Nanobody design against a bacterial DUF2958 domain-containing protein

Target, the DUF2958 domain-containing protein: MKLLTKEIEKKLPPLSTNDNKKPEDIQIIIKFFHAYSNWTWYAIEGEREGDDFVFYGYVRGCENELGHFSLSELEEIRIKGIGIERDMYFGKHSLAEAMAKRL

Starting nanobody, numbered sequentially along the chain: QVQLVESGGALVQPGGSLRLSCAASGFTFSIDSMRWYRQAPGKEREWVAAIYRRVVVTTYEDSVKGRFTISRDDARNTVYLQMNSLKPEDTAVYYCAARERGYRVLGLPLEGIDHWGQGTQVTVSS

Computed backbone of the complex, before any changes:
């Protein structure tokens, strides 16, 4: 599936938009996930960098942490032969909800 | 070059409190997070807490939640770990660590750390 569309890209604020905000005041824009693992990426902001696109957000996986990740990195992931998907039914949720494991 | 120097490690009794400090020099704007790790004898180094530079977020490993608090003083380029209700299982060398921008999507827990301190010993014993 296409992980980043023009419609979704328009919803992403640029990097640093959420600077100095508390997690309860930060909206998650995109959820990426792997269907056969517990790896999940919650993007809150992003912008183009060269031929790629860089997100900032919360990553749930080996460790749970905030960080940068790129579209090309997500597109290359294969775990048990299965690629990363975008949650097309993801509702309106705060970063605080994801970090508290309420998502 | 970024240098991280930990201090404040000591011998304390169970139930006691201790505050660790991590002074940073040569700090760059590319630092995304500051972190504490610990390594008990014979064990792998493990993540304890993180504080993020841009968003107002602190995160903790489950066994220390509610007991440990990470904080920072940007004027002094110093990160703190306040440790309360200390237990013998908290005995370890505590390391300050810094992660620069460019976090890897599928990395081992320690592979994303760009700078390490030398560590400070915390011993919790009666």
């Amino acid at each position: 599936m296409k992980l980043l569309t023009k419609e979704i890209e328009k919803k992403l604020p640029p990097l640093s938009t959420n600077d100095n905000k508390k997690p309860e005041d930060i909206q998650i824009i995109i959820k990426f996930f792997h269907a056969y693992s517990n790896w999940t990426w919650y993007a809150i902001e992003g912008e183009r960098e060269g031929d790629d696109f860089v997100f900032y957000g919360y990553v749930r996986g080996c460790e749970n942490e905030l960080g940068h990740f790129s579209l090309s990195e997500l597109e290359e992931i294969r775990i048990k032969g299965i690629g990363i998907e975008r949650d097309m039914y993801f509702g309106k949720h705060s970063l605080a909800e994801a970090m508290a494991k309420r998502l | 070059q970024v240098q991280l120097v930990e201090s404040g490690g000591a011998l304390v009794q169970p139930g006691g409190s201790l505050r660790l400090s991590c002074a940073a020099s040569g700090f760059t704007f590319s630092i995304d997070s500051m972190r504490w790790y610990r390594q008990a004898p014979g064990k792998e180094r493990e993540w304890v807490a993180a504080i993020y530079r841009r968003v107002v977020v602190t995160t903790y490993e489950d066994s220390v939640k509610g007991r440990f608090t990470i904080s920072r003083d940007d004027a002094r380029n110093t990160v703190y770990l306040q440790m309360n209700s200390l237990k013998p299982e908290d005995t370890a060398v505590y390391y300050c660590a810094a992660r620069e921008r460019g976090y890897r999507v599928l990395g081992l827990p320690l592979e994303g750390i760009d700078h390490w301190g030398q560590g400070t010993q915390v011993t919790v014993s009666s």

All structures and binding effects here are computed, and only experiments could confirm them.

1. Q: What does Y52I + R101L do to the starting binder? A: Predicted binding is reduced. In CDR2, Y52 rests against target L66 and hydrogen-bonds to its backbone, while R101 in CDR3 only grazes target H68. An isoleucine side chain cannot make that bond, a plausible cost, though the candidate has no reliable pose to inspect. The starting design remains the parent.

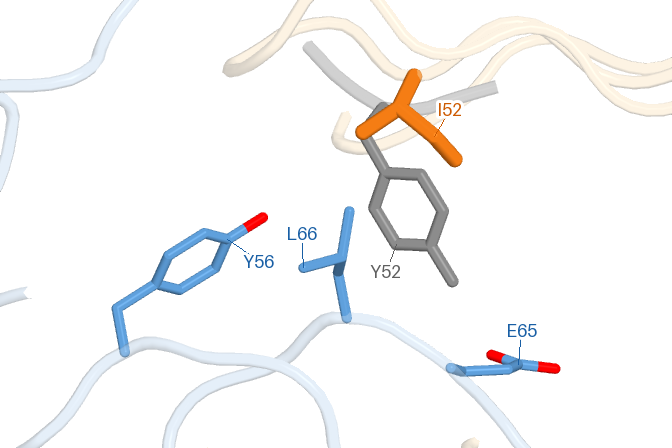
Y52I near target Y56, E65 and L66, with the old side chain gray, the new one orange and target residues blue. Here and below, any dashes link polar atoms that lie close in one sampled model; the text counts only contacts that most of the models share.

2. Q: How does D32R + R101Y fare? A: It is a poorer predicted binder. D32 in CDR1 lightly touches target Y56 and L66, where a long, positive arginine may fit badly. With no dependable pose, neither replacement can be singled out.

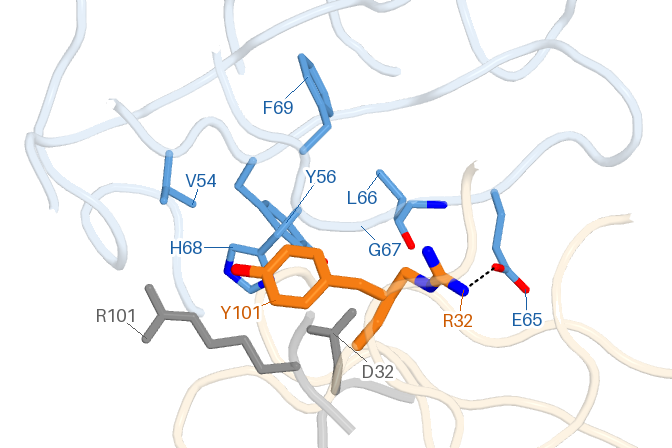
D32R + R101Y with target residues including Y56, L66 and H68.

3. Q: What follows from Y52M + P109S? A: The predicted effect is negative. Methionine lacks tyrosine's hydroxyl for bonding to target L66, and serine removes the CDR3 proline ring that lies against target C62 and E63. Either could matter, but the new placement is uncertain.

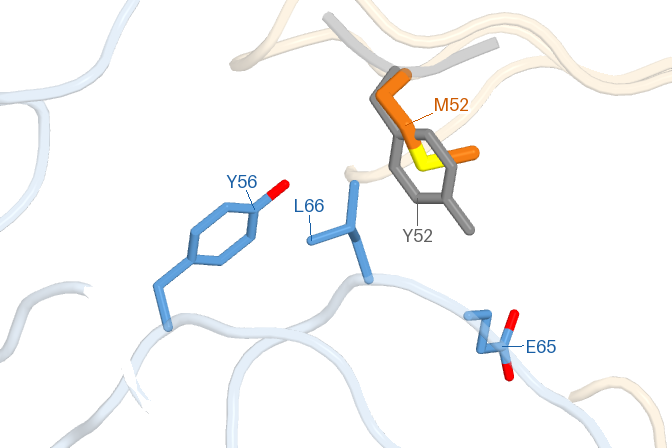
Y52M beside target Y56, E65 and L66.

4. Q: Does V56R change anything? A: Predicted binding is essentially unchanged, and the parent is kept. Like valine, arginine at this CDR2 site lies along target N20, K21 and K22 and bonds backbone to backbone with K21. Its positive charge near target K22, and the loss of binder P109's contact with target C62, seem tolerated.

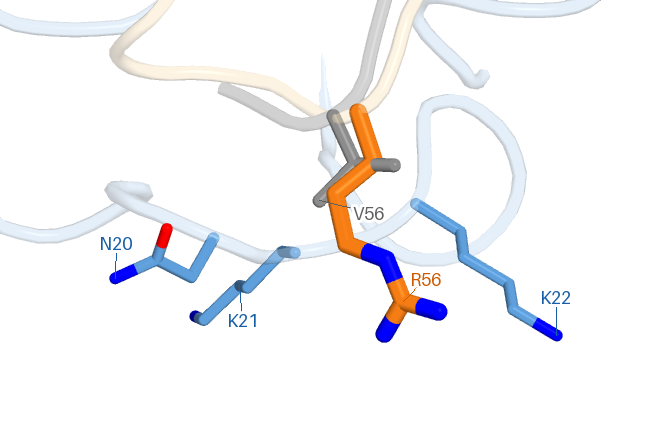
V56R beside target N20, K21 and K22.

5. Q: What about V56G + R99P? A: The predicted effect is about neutral. Position 56 loses its steady contacts, and CDR3 loses the salt bridge from R99 to target E65. Binder D32 now touches and hydrogen-bonds to target Y56, which may compensate.

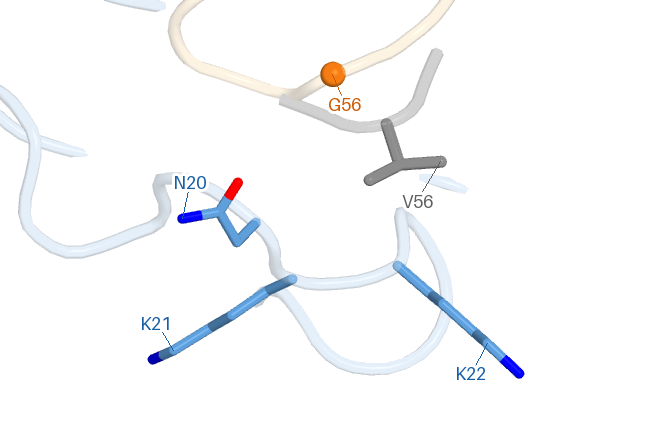
V56G with target N20, K21 and K22.

6. Q: How does Y52I + R54N compare with the parent? A: It is a poorer predicted binder. In the parent's CDR2, Y52 holds target L66, while R54 leans on target D19 and shares a backbone bond with target N20. The candidate cannot be placed reliably, but repeated setbacks on removing Y52 suggest that it matters.

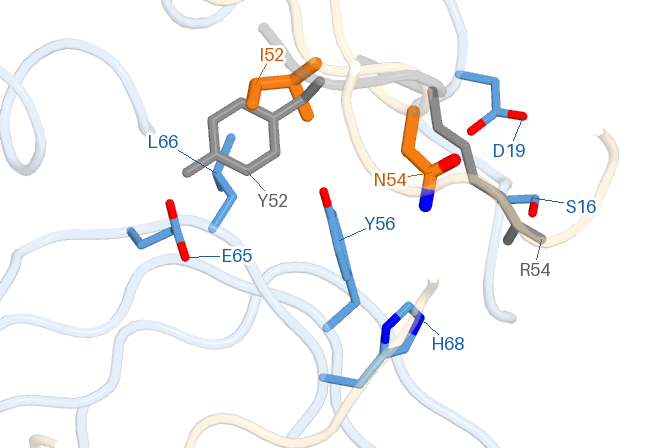
Y52I + R54N with target residues including D19, Y56 and L66.

7. Q: What does D32P do alone? A: It reduces predicted binding. D32's faint contacts with target Y56 and L66 do not explain this, and no clear pose emerges. Proline restricts the backbone and might distort CDR1.

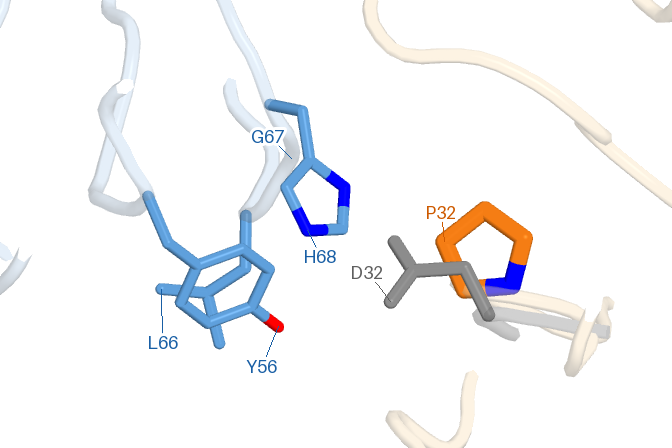
D32P near target Y56, L66, G67 and H68.

8. Q: What is the effect of Y52G + Y103D? A: Predicted binding is reduced. Glycine removes the side chain that engages target L66, and aspartate puts a negative charge where CDR3 skims target E65 and H68. Both are possible costs, with no trustworthy pose to confirm them.

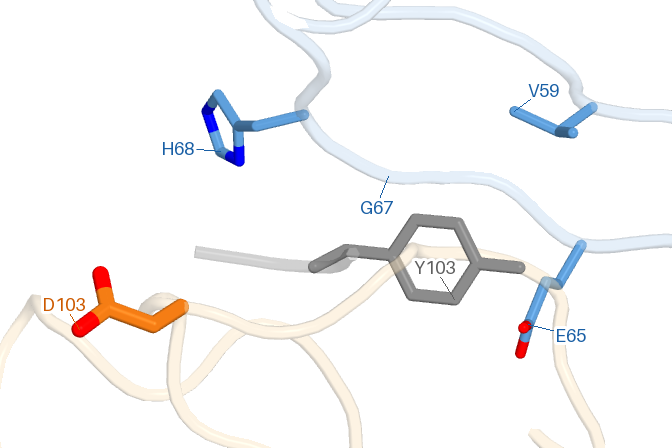
Y103D, laid onto the parent's pose, near target V59, E65, G67 and H68.

9. Q: How does V105I fare? A: Predicted binding stays about level. In CDR3, V105 brushes target W41, F69 and E73, whereas I105 makes a backbone bond with target H68. An added hydrogen bond need not bring a net gain.

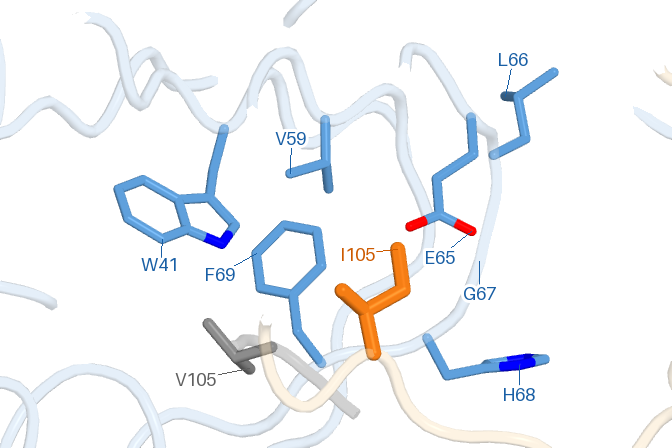
V105I among target residues including W41, H68 and F69.

10. Q: And D32S + R101Y? A: The predicted effect is negative. The parent's light contacts, D32 with target Y56 and L66 and R101 with target H68, offer little explanation, and the new pose is unresolved. Still, every candidate replacing D32 has fallen behind.

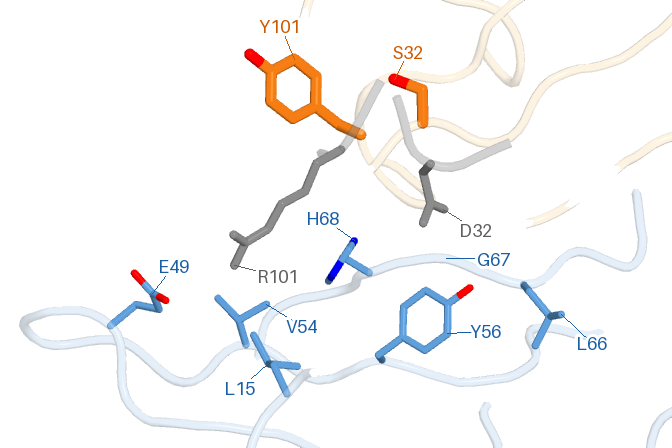
D32S + R101Y with target residues including Y56, L66 and H68.

11. Q: What does Y52W + L106H do? A: It leaves predicted binding about unchanged. W52 keeps the bond to target L66's backbone and lies against target E65 and L66, suggesting that another aromatic hydrogen-bond donor can serve. In CDR3, H106 settles on target W39, which leucine only grazed. Binder D32 gains a bond to target Y56, while binder P109 leaves target C62.

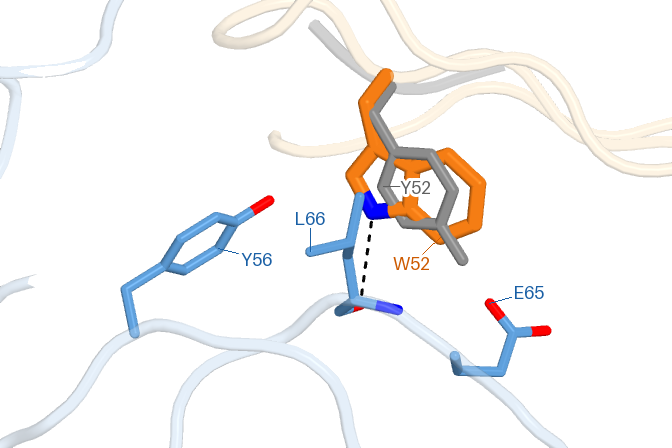
Y52W beside target Y56, E65 and L66.

12. Q: What happens with V56A? A: The predicted effect is roughly neutral, so the starting design is still the parent. Alanine gives up packing against target K21 and K22 but keeps the N20 contact and the backbone bond to K21. Side-chain size here seems unimportant in this parent.

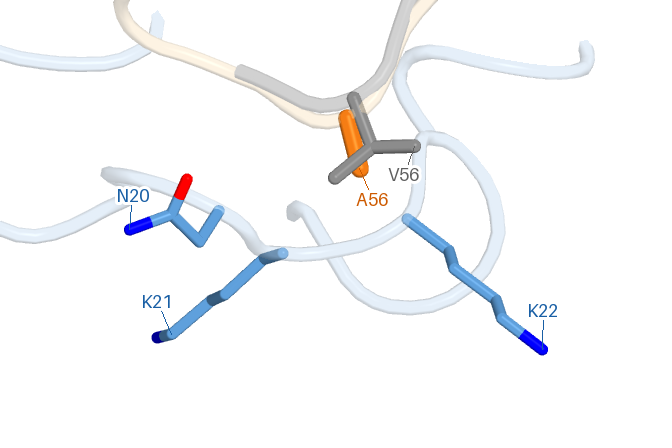
V56A with target N20, K21 and K22.

13. Q: How does Y103R + L106M fare? A: Predicted binding is greatly improved, and this candidate becomes the parent. Where L106 merely brushed target W39, M106 nestles among target W41, F69, E73, L74 and I77, a mostly hydrophobic patch that suits a flexible, nonpolar chain. Y103 skimmed target E65 and H68, and R103 skims only H68. Methionine is thus the likelier contributor, though neither replacement is tested alone. The gain comes despite binder E111 approaching the like-charged target E65.

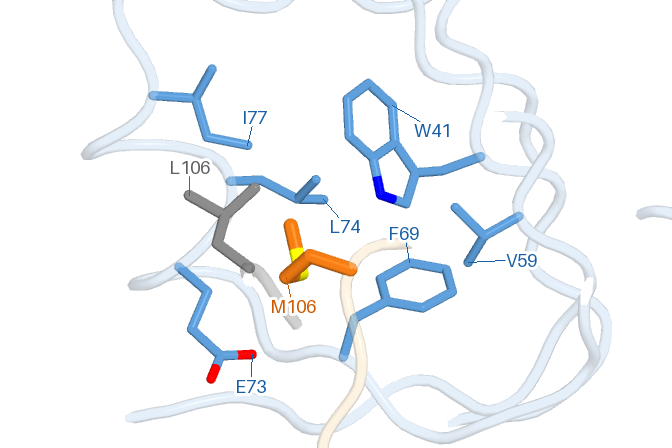
L106M, with the old binder laid onto the new pose, among target W41, V59, F69, E73, L74 and I77.

14. Q: What does V56G + V105I do to this parent? A: The predicted effect is strongly negative. G56 loses the packing along target N20 to K22 and the backbone bond to K21. I105 keeps valine's contacts with target E65, G67 and H68 and adds V59. Elsewhere, binder W47, M106 and G107 lose contacts with target N64, W41 and C62, respectively. Both replacements appeared in neutral candidates earlier, so tolerance seems to depend on the rest of the design.

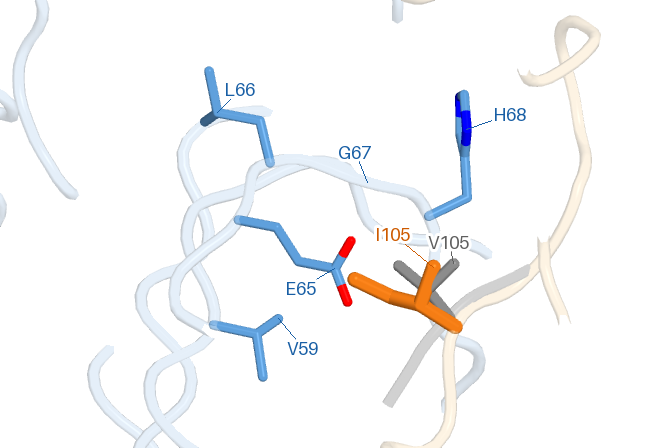
V105I near target V59, E65, L66, G67 and H68.

15. Q: What comes of V56Q + P109I? A: It is a much poorer predicted binder. Q56 retains valine's contacts and adds a bond to target N20's backbone, while position 109 moves from target C62 to E63. Binder G107 loses its bond to target E65, and binder W47 leaves target N64. Proline may have been holding CDR3 in shape, though the pairing leaves this unproven.

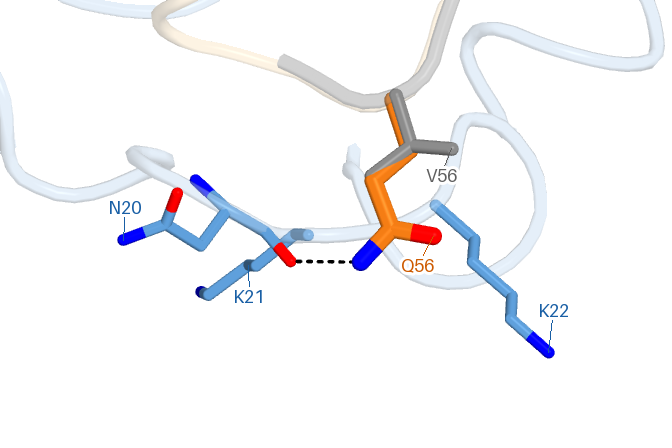
V56Q beside target N20, K21 and K22.

16. Q: What is the effect of V55I? A: It gives a far better predicted binder, which becomes the parent. Valine at this CDR2 site touches target N18 and I26; isoleucine also reaches P23, Y56 and L66. One extra carbon apparently fills a largely nonpolar recess. Framework D62 also gains a salt bridge with target K101, although binder W47 and V57 lose contact with target N64 and L66, respectively.

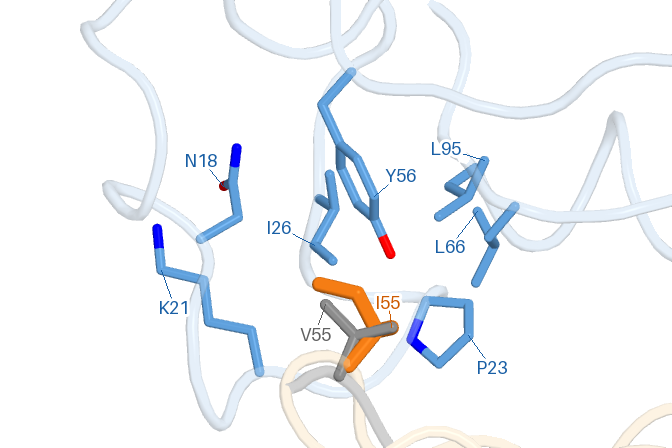
V55I among target residues including N18, P23, I26, Y56 and L66.

17. Q: What does Y52I do on its own? A: Predicted binding is sharply reduced. Isoleucine still touches target L66 but cannot hydrogen-bond to its backbone. Binder W47, R54 and I55 also lose packing against target E63, D19 and P23, respectively, though binder M106 gains target L74. Hydrophobic contact alone seems insufficient at position 52.

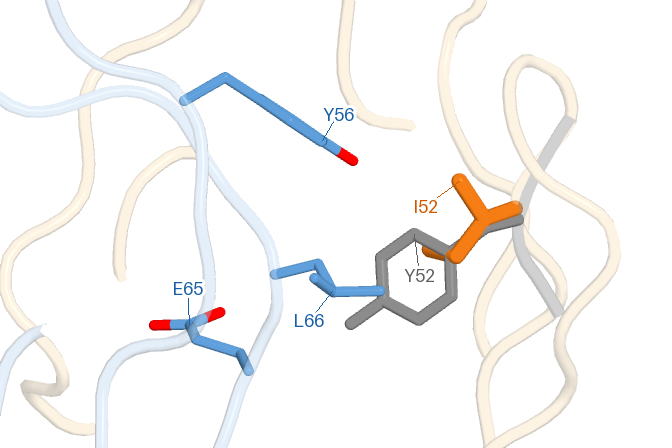
Y52I with target Y56, E65 and L66.

18. Q: How does G107D fare? A: The predicted effect is large and negative. In CDR3, G107's backbone bonds to target C62, E63 and E65. Aspartate loses these bonds and sits near the negative target E73, while binder L108 and L110 let go of target W39 and E63. New contacts, including a salt bridge from binder R104 to target E73, do not make up for it. The loop probably needs glycine's smallness and flexibility.

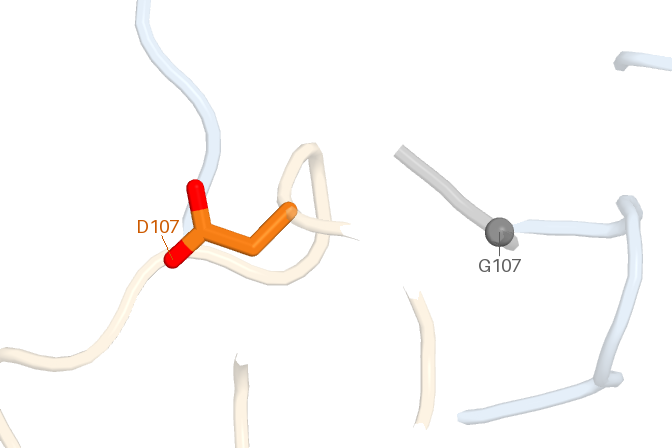
G107D, with the old binder laid onto the new pose and no target residue near enough to draw.

19. Q: What about Y52T + G102I? A: It is a far poorer predicted binder, and the parent stays. T52 touches target L66 without the hydrogen bond. In CDR3, G102 only grazed target H68, whereas I102 bonds to its backbone and meets target V59 and G67. The binder shifts: its D32 gains bonds to target H68, but its W47, R54 and I55 lose interactions with target E63, N20 and P23. The resemblance to Y52I points toward the missing tyrosine, without clearing G102I.

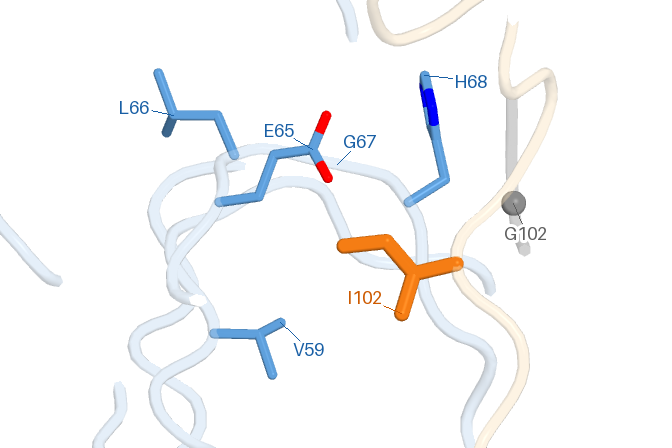
G102I, with the old binder laid onto the new pose, near target V59, E65, L66, G67 and H68.

The best design carries V55I + Y103R + L106M. It is a far better predicted binder than the start, with a confidently modelled interface.

Its sequence: QVQLVESGGALVQPGGSLRLSCAASGFTFSIDSMRWYRQAPGKEREWVAAIYRRIVVTTYEDSVKGRFTISRDDARNTVYLQMNSLKPEDTAVYYCAARERGRRVMGLPLEGIDHWGQGTQVTVSS

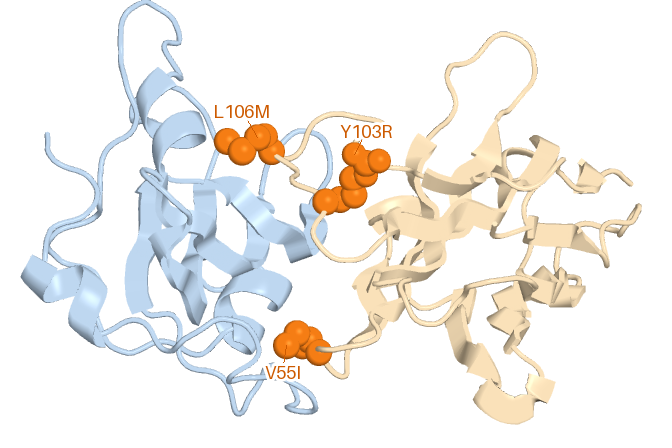
The final complex, with the target pale blue, the binder pale orange and side chains that differ from the start as orange spheres.

In CDR2, the predictions favor an aromatic hydrogen-bond donor at position 52 for target L66's backbone, and isoleucine at 55 for the recess around target P23, I26 and Y56. Binder R54 and V56 add backbone bonds to target N20 and K21.

In CDR3, they favor methionine at 106 against target W41 and F69, introduced together with R103. They also favor keeping V105, G107 and P109, which lay the loop along target C62 to H68. Salt bridges surround these contacts: binder R35 and R99 with target E65, binder R104 with target E49 and D52, and binder D62 with target K101.

The predictions argue against nonaromatic residues at binder position 52, aspartate at 107 and, less conclusively, replacing D32 or P109. Binder position 56 is tolerant in the starting design but may not remain so as the fit improves. Added contacts offer little predicted benefit when they come at the cost of established backbone hydrogen bonds.